# Mutations in a minibinder against a Pseudomonas syringae AraC regulator

The target was an AraC transcriptional regulator from the Pseudomonas syringae group, possibly a single domain of the protein.

Target sequence: MTLQSKGSQFSDLHAWINANLSSDLSVSSLADFMKMSERTFARKYSEINSFTPSKMVEQIRLEASRHMLVTSRTPLKTIAIQCGLGSEATFIRSFVKNYAVTPGEYRARFRSNTGS

Starting minibinder sequence: PSPAEVFRMRMRLFQIRSRLISEVKGEAARRRRRHGGREVDREPRRSALRIIDIFDLLQRIVDRLQQ

All structures and changes in binding were computed predictions, not laboratory measurements.

## Candidate 1: Ile52Leu

Ile52Leu moved predicted binding upward. In the binder's second helix, Ile52 had rested against target Tyr99, Tyr106 and Phe110; leucine kept the latter two and exchanged Tyr99 for Val101. The side chains are equal in size, so leucine's different branching probably suited this largely aromatic patch better. The candidate became the running best.

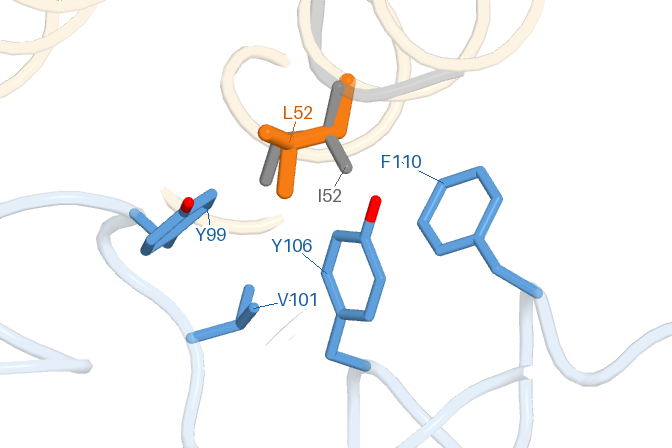
Ile52Leu, with the old side chain in gray, the new one in orange, and target Tyr99, Val101, Tyr106 and Phe110 in blue. Here and below, any dashes link polar atoms that lie close in one sampled model; a bond that most other predictions lack is treated as absent in the text.

## Candidate 2: Phe14Lys

Predicted binding by the Phe14Lys variant trailed that of the running best. Phe14, in the binder's first helix, had lain against target Gln59 and Glu63. Lysine retained only Gln59 and formed no salt bridge with the glutamate, while binder Arg17 lost its hydrogen bond to target Tyr99. A broad ring seemed to cover this polar surface better than a flexible, charged chain, and Phe14 stayed.

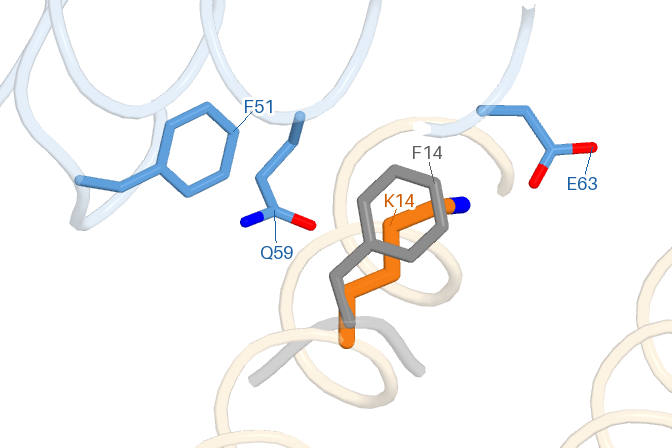
Phe14Lys beside target Phe51, Gln59 and Glu63.

## Candidate 3: Leu52Tyr

With Leu52Tyr, predicted affinity was severely compromised. Leucine had contacted target Val101, Tyr106 and Phe110, but the tyrosine variant could not be placed reliably on the target. Its larger ring and hydroxyl may have been difficult to accommodate. Leucine was retained.

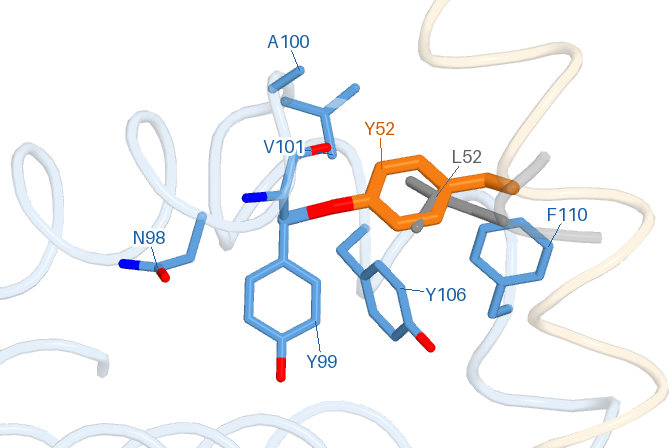
Leu52Tyr with target Tyr99, Val101, Tyr106 and Phe110.

## Candidate 4: Arg17Phe

Arg17Phe sent modelled binding downward and was dropped. From the first helix, arginine had both leaned on target Tyr99 and hydrogen-bonded to it. Phenylalanine preserved the contact without the bond, and Tyr99 gained binder Phe14 as a neighbor while losing binder Ile21. The position apparently favored a side chain capable of polar interactions.

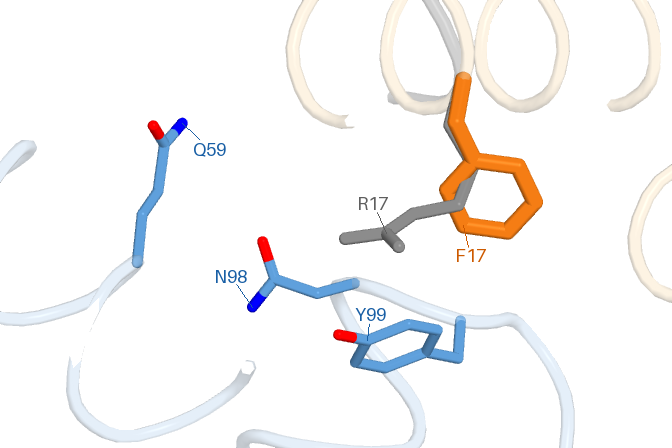
Arg17Phe near target Gln59, Asn98 and Tyr99.

## Candidate 5: Leu52Lys

Computed binding by the Leu52Lys variant fell far behind that of the running best. No dependable structure emerged to compare with leucine's contacts at target Val101, Tyr106 and Phe110. A likely cost was stripping water from a charged amine to bury it among these residues. The mutation was discarded.

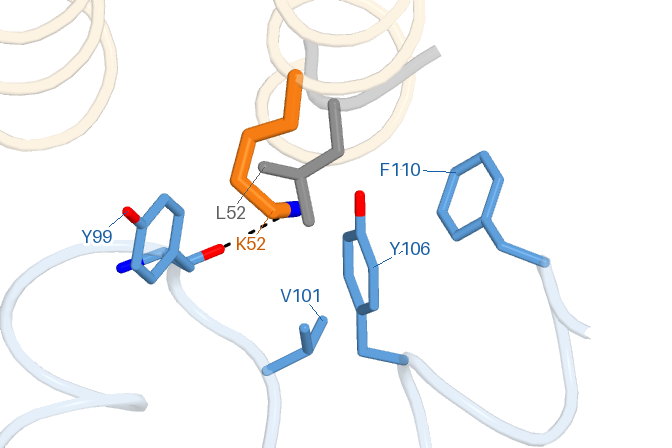
Leu52Lys among target Tyr99, Val101, Tyr106 and Phe110.

## Candidate 6: Leu52Gln

Expected affinity was greatly reduced by Leu52Gln, and leucine again stayed. The arrangement of the complex was too uncertain for contacts to be read. Since glutamine is neutral and near leucine in size, the result suggested that polarity alone was poorly tolerated at this patch.

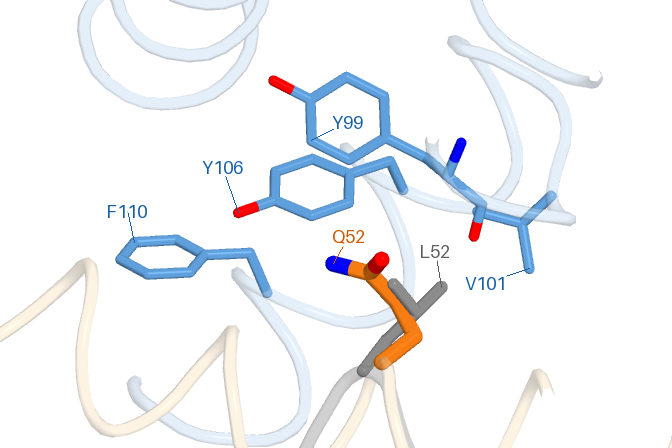
Leu52Gln with target Tyr99, Val101, Tyr106 and Phe110.

## Candidate 7: Asp53Ala

Asp53Ala gave predicted binding no clear push in either direction. Alanine removed a salt bridge between the second helix and target Arg109 but maintained contact with target Phe110. Elsewhere, binder Ser2 and Arg8 gained contacts with target Ser5 and Lys6, respectively, while binder Leu52 lost target Val101. Either the bridge contributed little or other shifts offset its loss. The running best was unchanged.

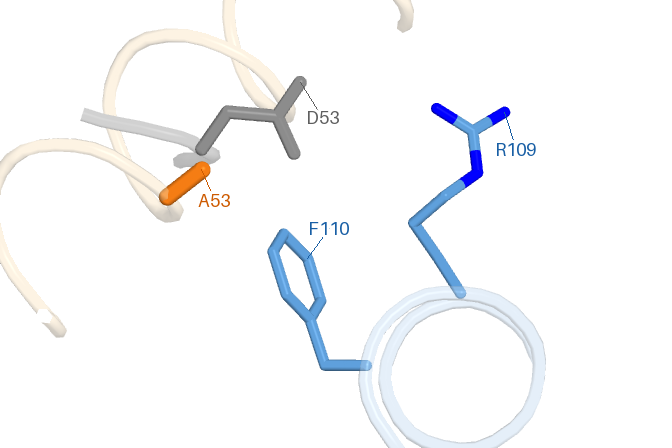
Asp53Ala beside target Arg109 and Phe110.

## Candidate 8: Pro44Leu

Modelled binding by the Pro44Leu variant surpassed that of the running best. Proline had made no lasting target contact, and leucine only grazed target Ala100, so contacts explained little. Proline lacks the backbone amide hydrogen used in helical hydrogen bonding, and replacing it may have steadied the second helix. Pro44Leu was carried forward with Ile52Leu.

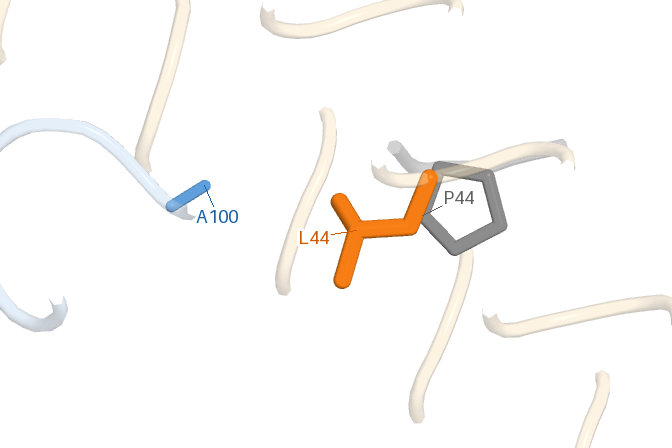
Pro44Leu near target Ala100.

## Candidate 9: Leu44Gln

Predicted affinity was essentially unaltered by Leu44Gln. Glutamine gave up the glancing contact with target Ala100 and found no steady partner. Both residues sit comfortably in helices, which supported the inference that this position acted through the binder's backbone. Leu44 remained.

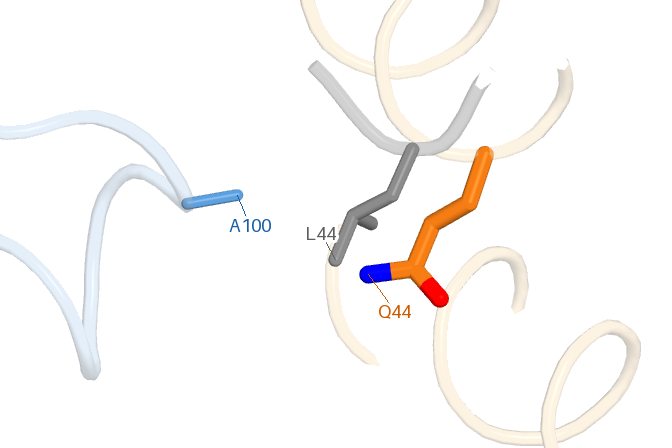
Leu44Gln near target Ala100.

## Candidate 10: Phe7Thr

Phe7Thr shifted computed binding downward and was not kept. Early in the first helix, phenylalanine had spanned target His14 and Ile60, whereas threonine reached only His14. New contacts, including one between binder Met11 and target His14, did not compensate. The smaller, polar side chain probably buried less surface and may also have suited the helix less well.

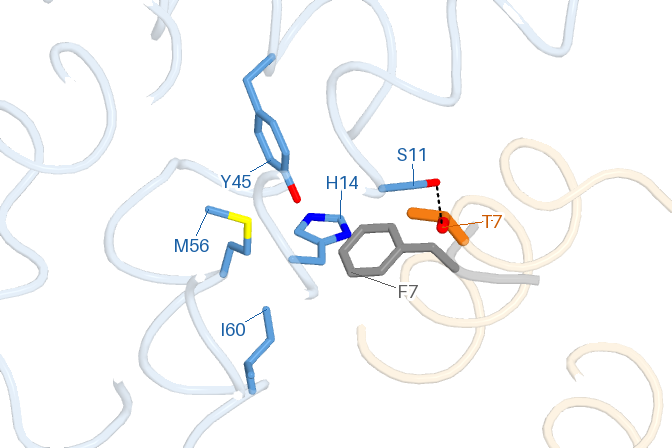
Phe7Thr with target Ser11, His14, Tyr45, Met56 and Ile60.

## Candidate 11: Asp56Lys

Predicted binding by the Asp56Lys variant resembled that of the running best. The second-helix aspartate had rested on target Phe110; lysine merely brushed target Arg66, Val70, Tyr106 and Phe110. Binder Arg17 gained a salt bridge to target Glu63, and binder Arg45 reached target Val101. Tolerance of a charge reversal suggested that position 56 was not decisive, and Asp56 stayed.

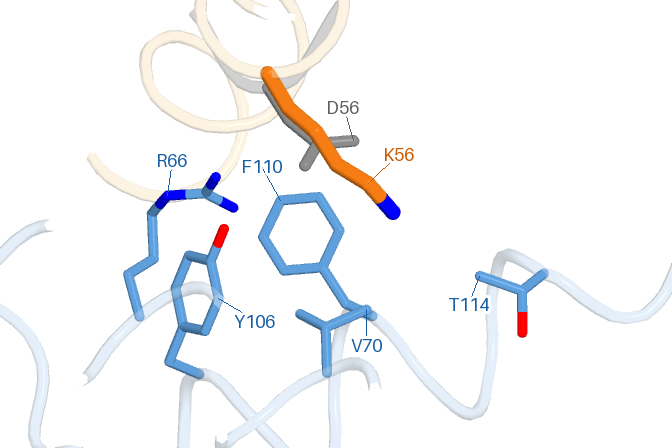
Asp56Lys among target Arg66, Val70, Tyr106 and Phe110.

## Candidate 12: Leu44Ile

Modelled affinity was compromised by Leu44Ile, which was set aside. The faint contact with target Ala100 vanished, but glutamine had lost it without penalty. Helix preference better fitted the whole series: leucine and glutamine favor helices, whereas β-branched isoleucine is less suited to them and proline disrupts them.

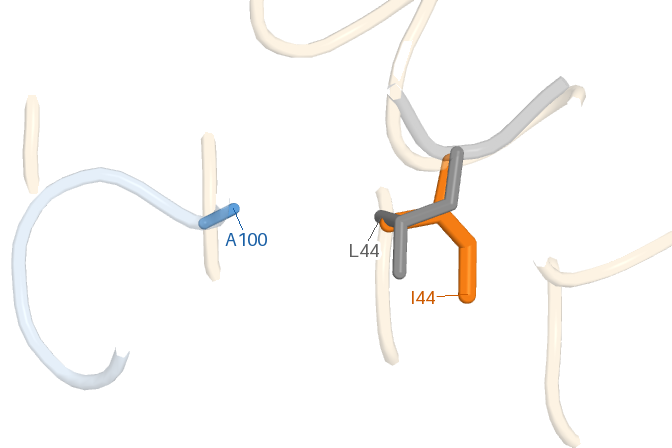
Leu44Ile near target Ala100.

## Candidate 13: Ala48Lys

Ala48Lys lowered predicted binding. The small second-helix alanine had lightly touched target Tyr99, Ala100 and Val101. Lysine lay against Ala100 and hydrogen-bonded to its backbone, but binder Lys25 lost both its own Ala100 contact and its bond to the backbone of target Lys97. Binder Leu49 also lost target Val101. The longer chain appeared to gain its hold at its neighbors' expense, and Ala48 was retained.

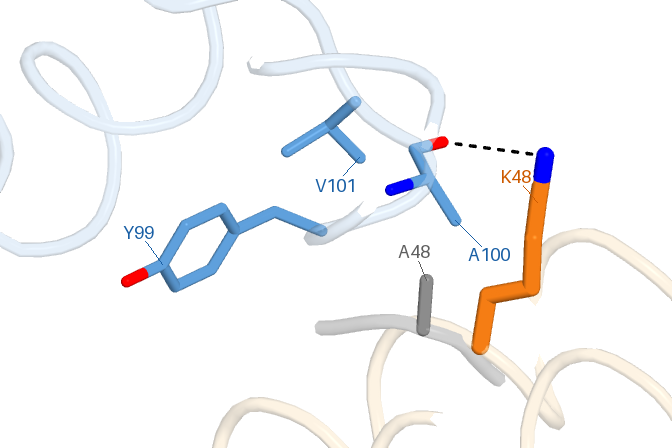
Ala48Lys beside target Tyr99, Ala100 and Val101.

## Candidate 14: Ile21Leu

The Ile21Leu variant was predicted to bind about as well as the running best. Either isomer, projecting from the first helix, met target Tyr99. Branching seemed to matter less here than at binder position 52, and Ile21 remained.

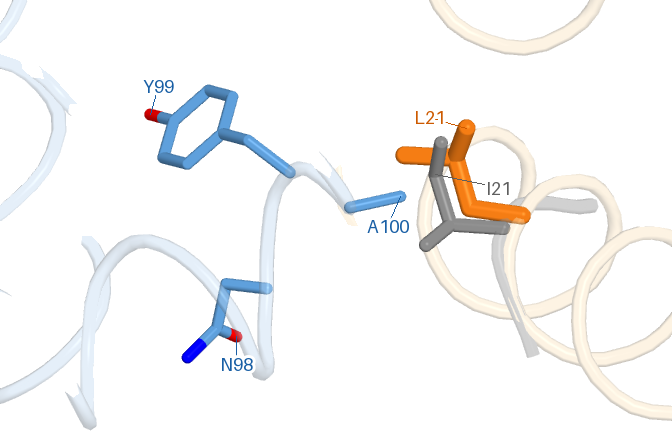
Ile21Leu with target Asn98, Tyr99 and Ala100.

## Candidate 15: Leu52Arg

Computed affinity was heavily compromised by Leu52Arg. In the running best, leucine nestled against target Tyr99, Tyr106 and Phe110; with arginine, no trustworthy binding arrangement was obtained. Although arginine can stack with aromatic rings, its length and charge presumably conflicted with a site favoring compact, nonpolar residues. It was not adopted.

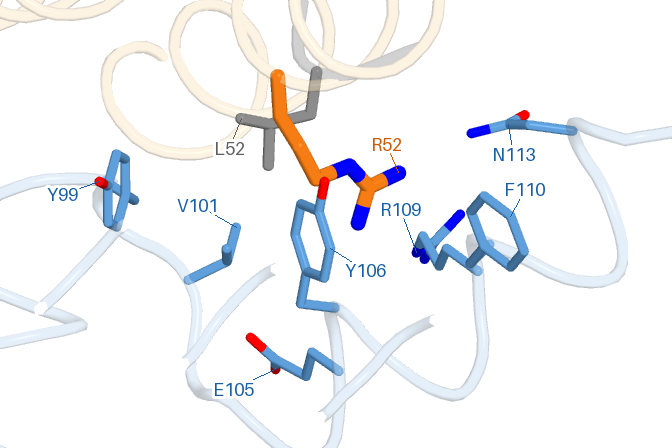
Leu52Arg among target Tyr99, Val101, Tyr106, Arg109 and Phe110.

## Candidate 16: Leu49Ser

Leu49Ser drove predicted binding sharply downward and was discarded. This second-helix leucine had lain against target Val101 and Arg109. Serine kept the Arg109 contact and added a hydrogen bond to it, but lost Val101. The polar bond was apparently a poor substitute for leucine's nonpolar bulk.

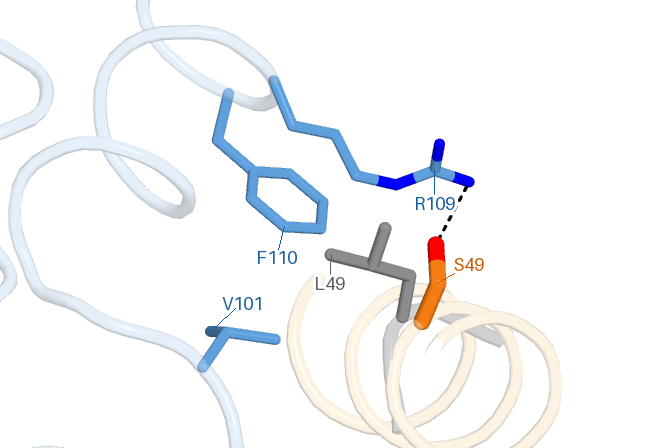
Leu49Ser beside target Val101, Arg109 and Phe110.

## Candidate 17: Asp53Ala

Now combined with Leu44, Asp53Ala gave predicted binding that surpassed that of the running best, and it was kept. Alanine again surrendered the salt bridge to target Arg109 while staying against target Phe110. Binder Arg45 gained contacts with target Val101 and Glu105, binder Arg17 left target Tyr99 for a salt bridge with Glu63, and binder Phe7 lost target Ile60.

Only Pro44Leu distinguished this sequence from candidate 7, where the same mutation had been neutral. A steadier helix may have let Arg45 settle against the target, although the contacts did not establish the cause.

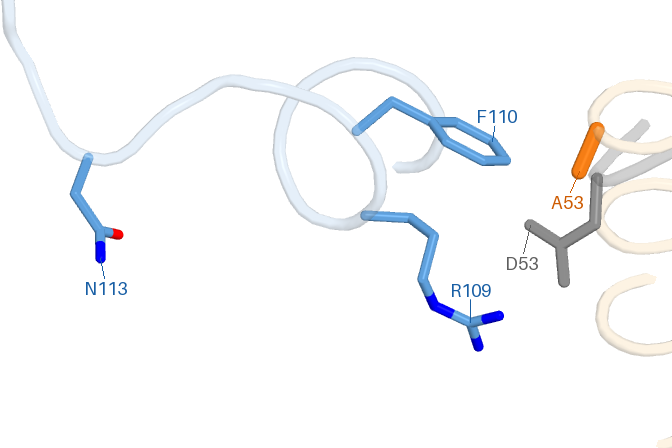
Asp53Ala with target Arg109, Phe110 and Asn113.

## The design with Pro44Leu, Ile52Leu and Asp53Ala

Candidate 17 was the best overall, with a confidently modelled interface and far better predicted binding than the starting design.

Final sequence: PSPAEVFRMRMRLFQIRSRLISEVKGEAARRRRRHGGREVDRELRRSALRILAIFDLLQRIVDRLQQ

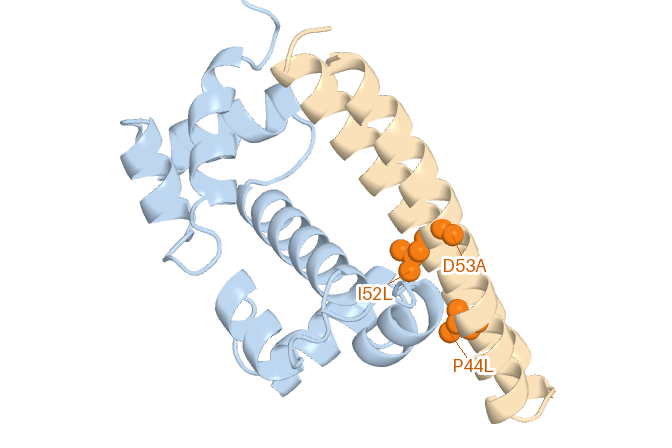
The whole final complex, with the target in pale blue, the binder in pale orange and the side chains changed from the start as orange spheres.

## What the predictions favored

The strongest preferences lay at binder positions 49 and 52, where leucines together covered target Tyr99, Val101, Tyr106, Arg109 and Phe110. Around them, the predictions favored a small residue at 48, a helix-forming residue such as leucine or glutamine at 44 and, once Leu44 was present, alanine at 53.

Along the binder's first helix, they favored phenylalanine at 7 against target His14, phenylalanine at 14 against target Gln59 and Glu63, and arginine at 17, able to bond with either target Tyr99 or Glu63. Binder position 21 accepted isoleucine or leucine, and position 56 either charge.

The changes most to be avoided, by these predictions, were polar, charged or bulky residues at 52 and a small polar residue at 49, followed by proline or isoleucine at 44 and lysine at 48. New hydrogen bonds at 48 and 49 both accompanied weaker predicted binding, suggesting that nonpolar fit mattered more on this part of the target.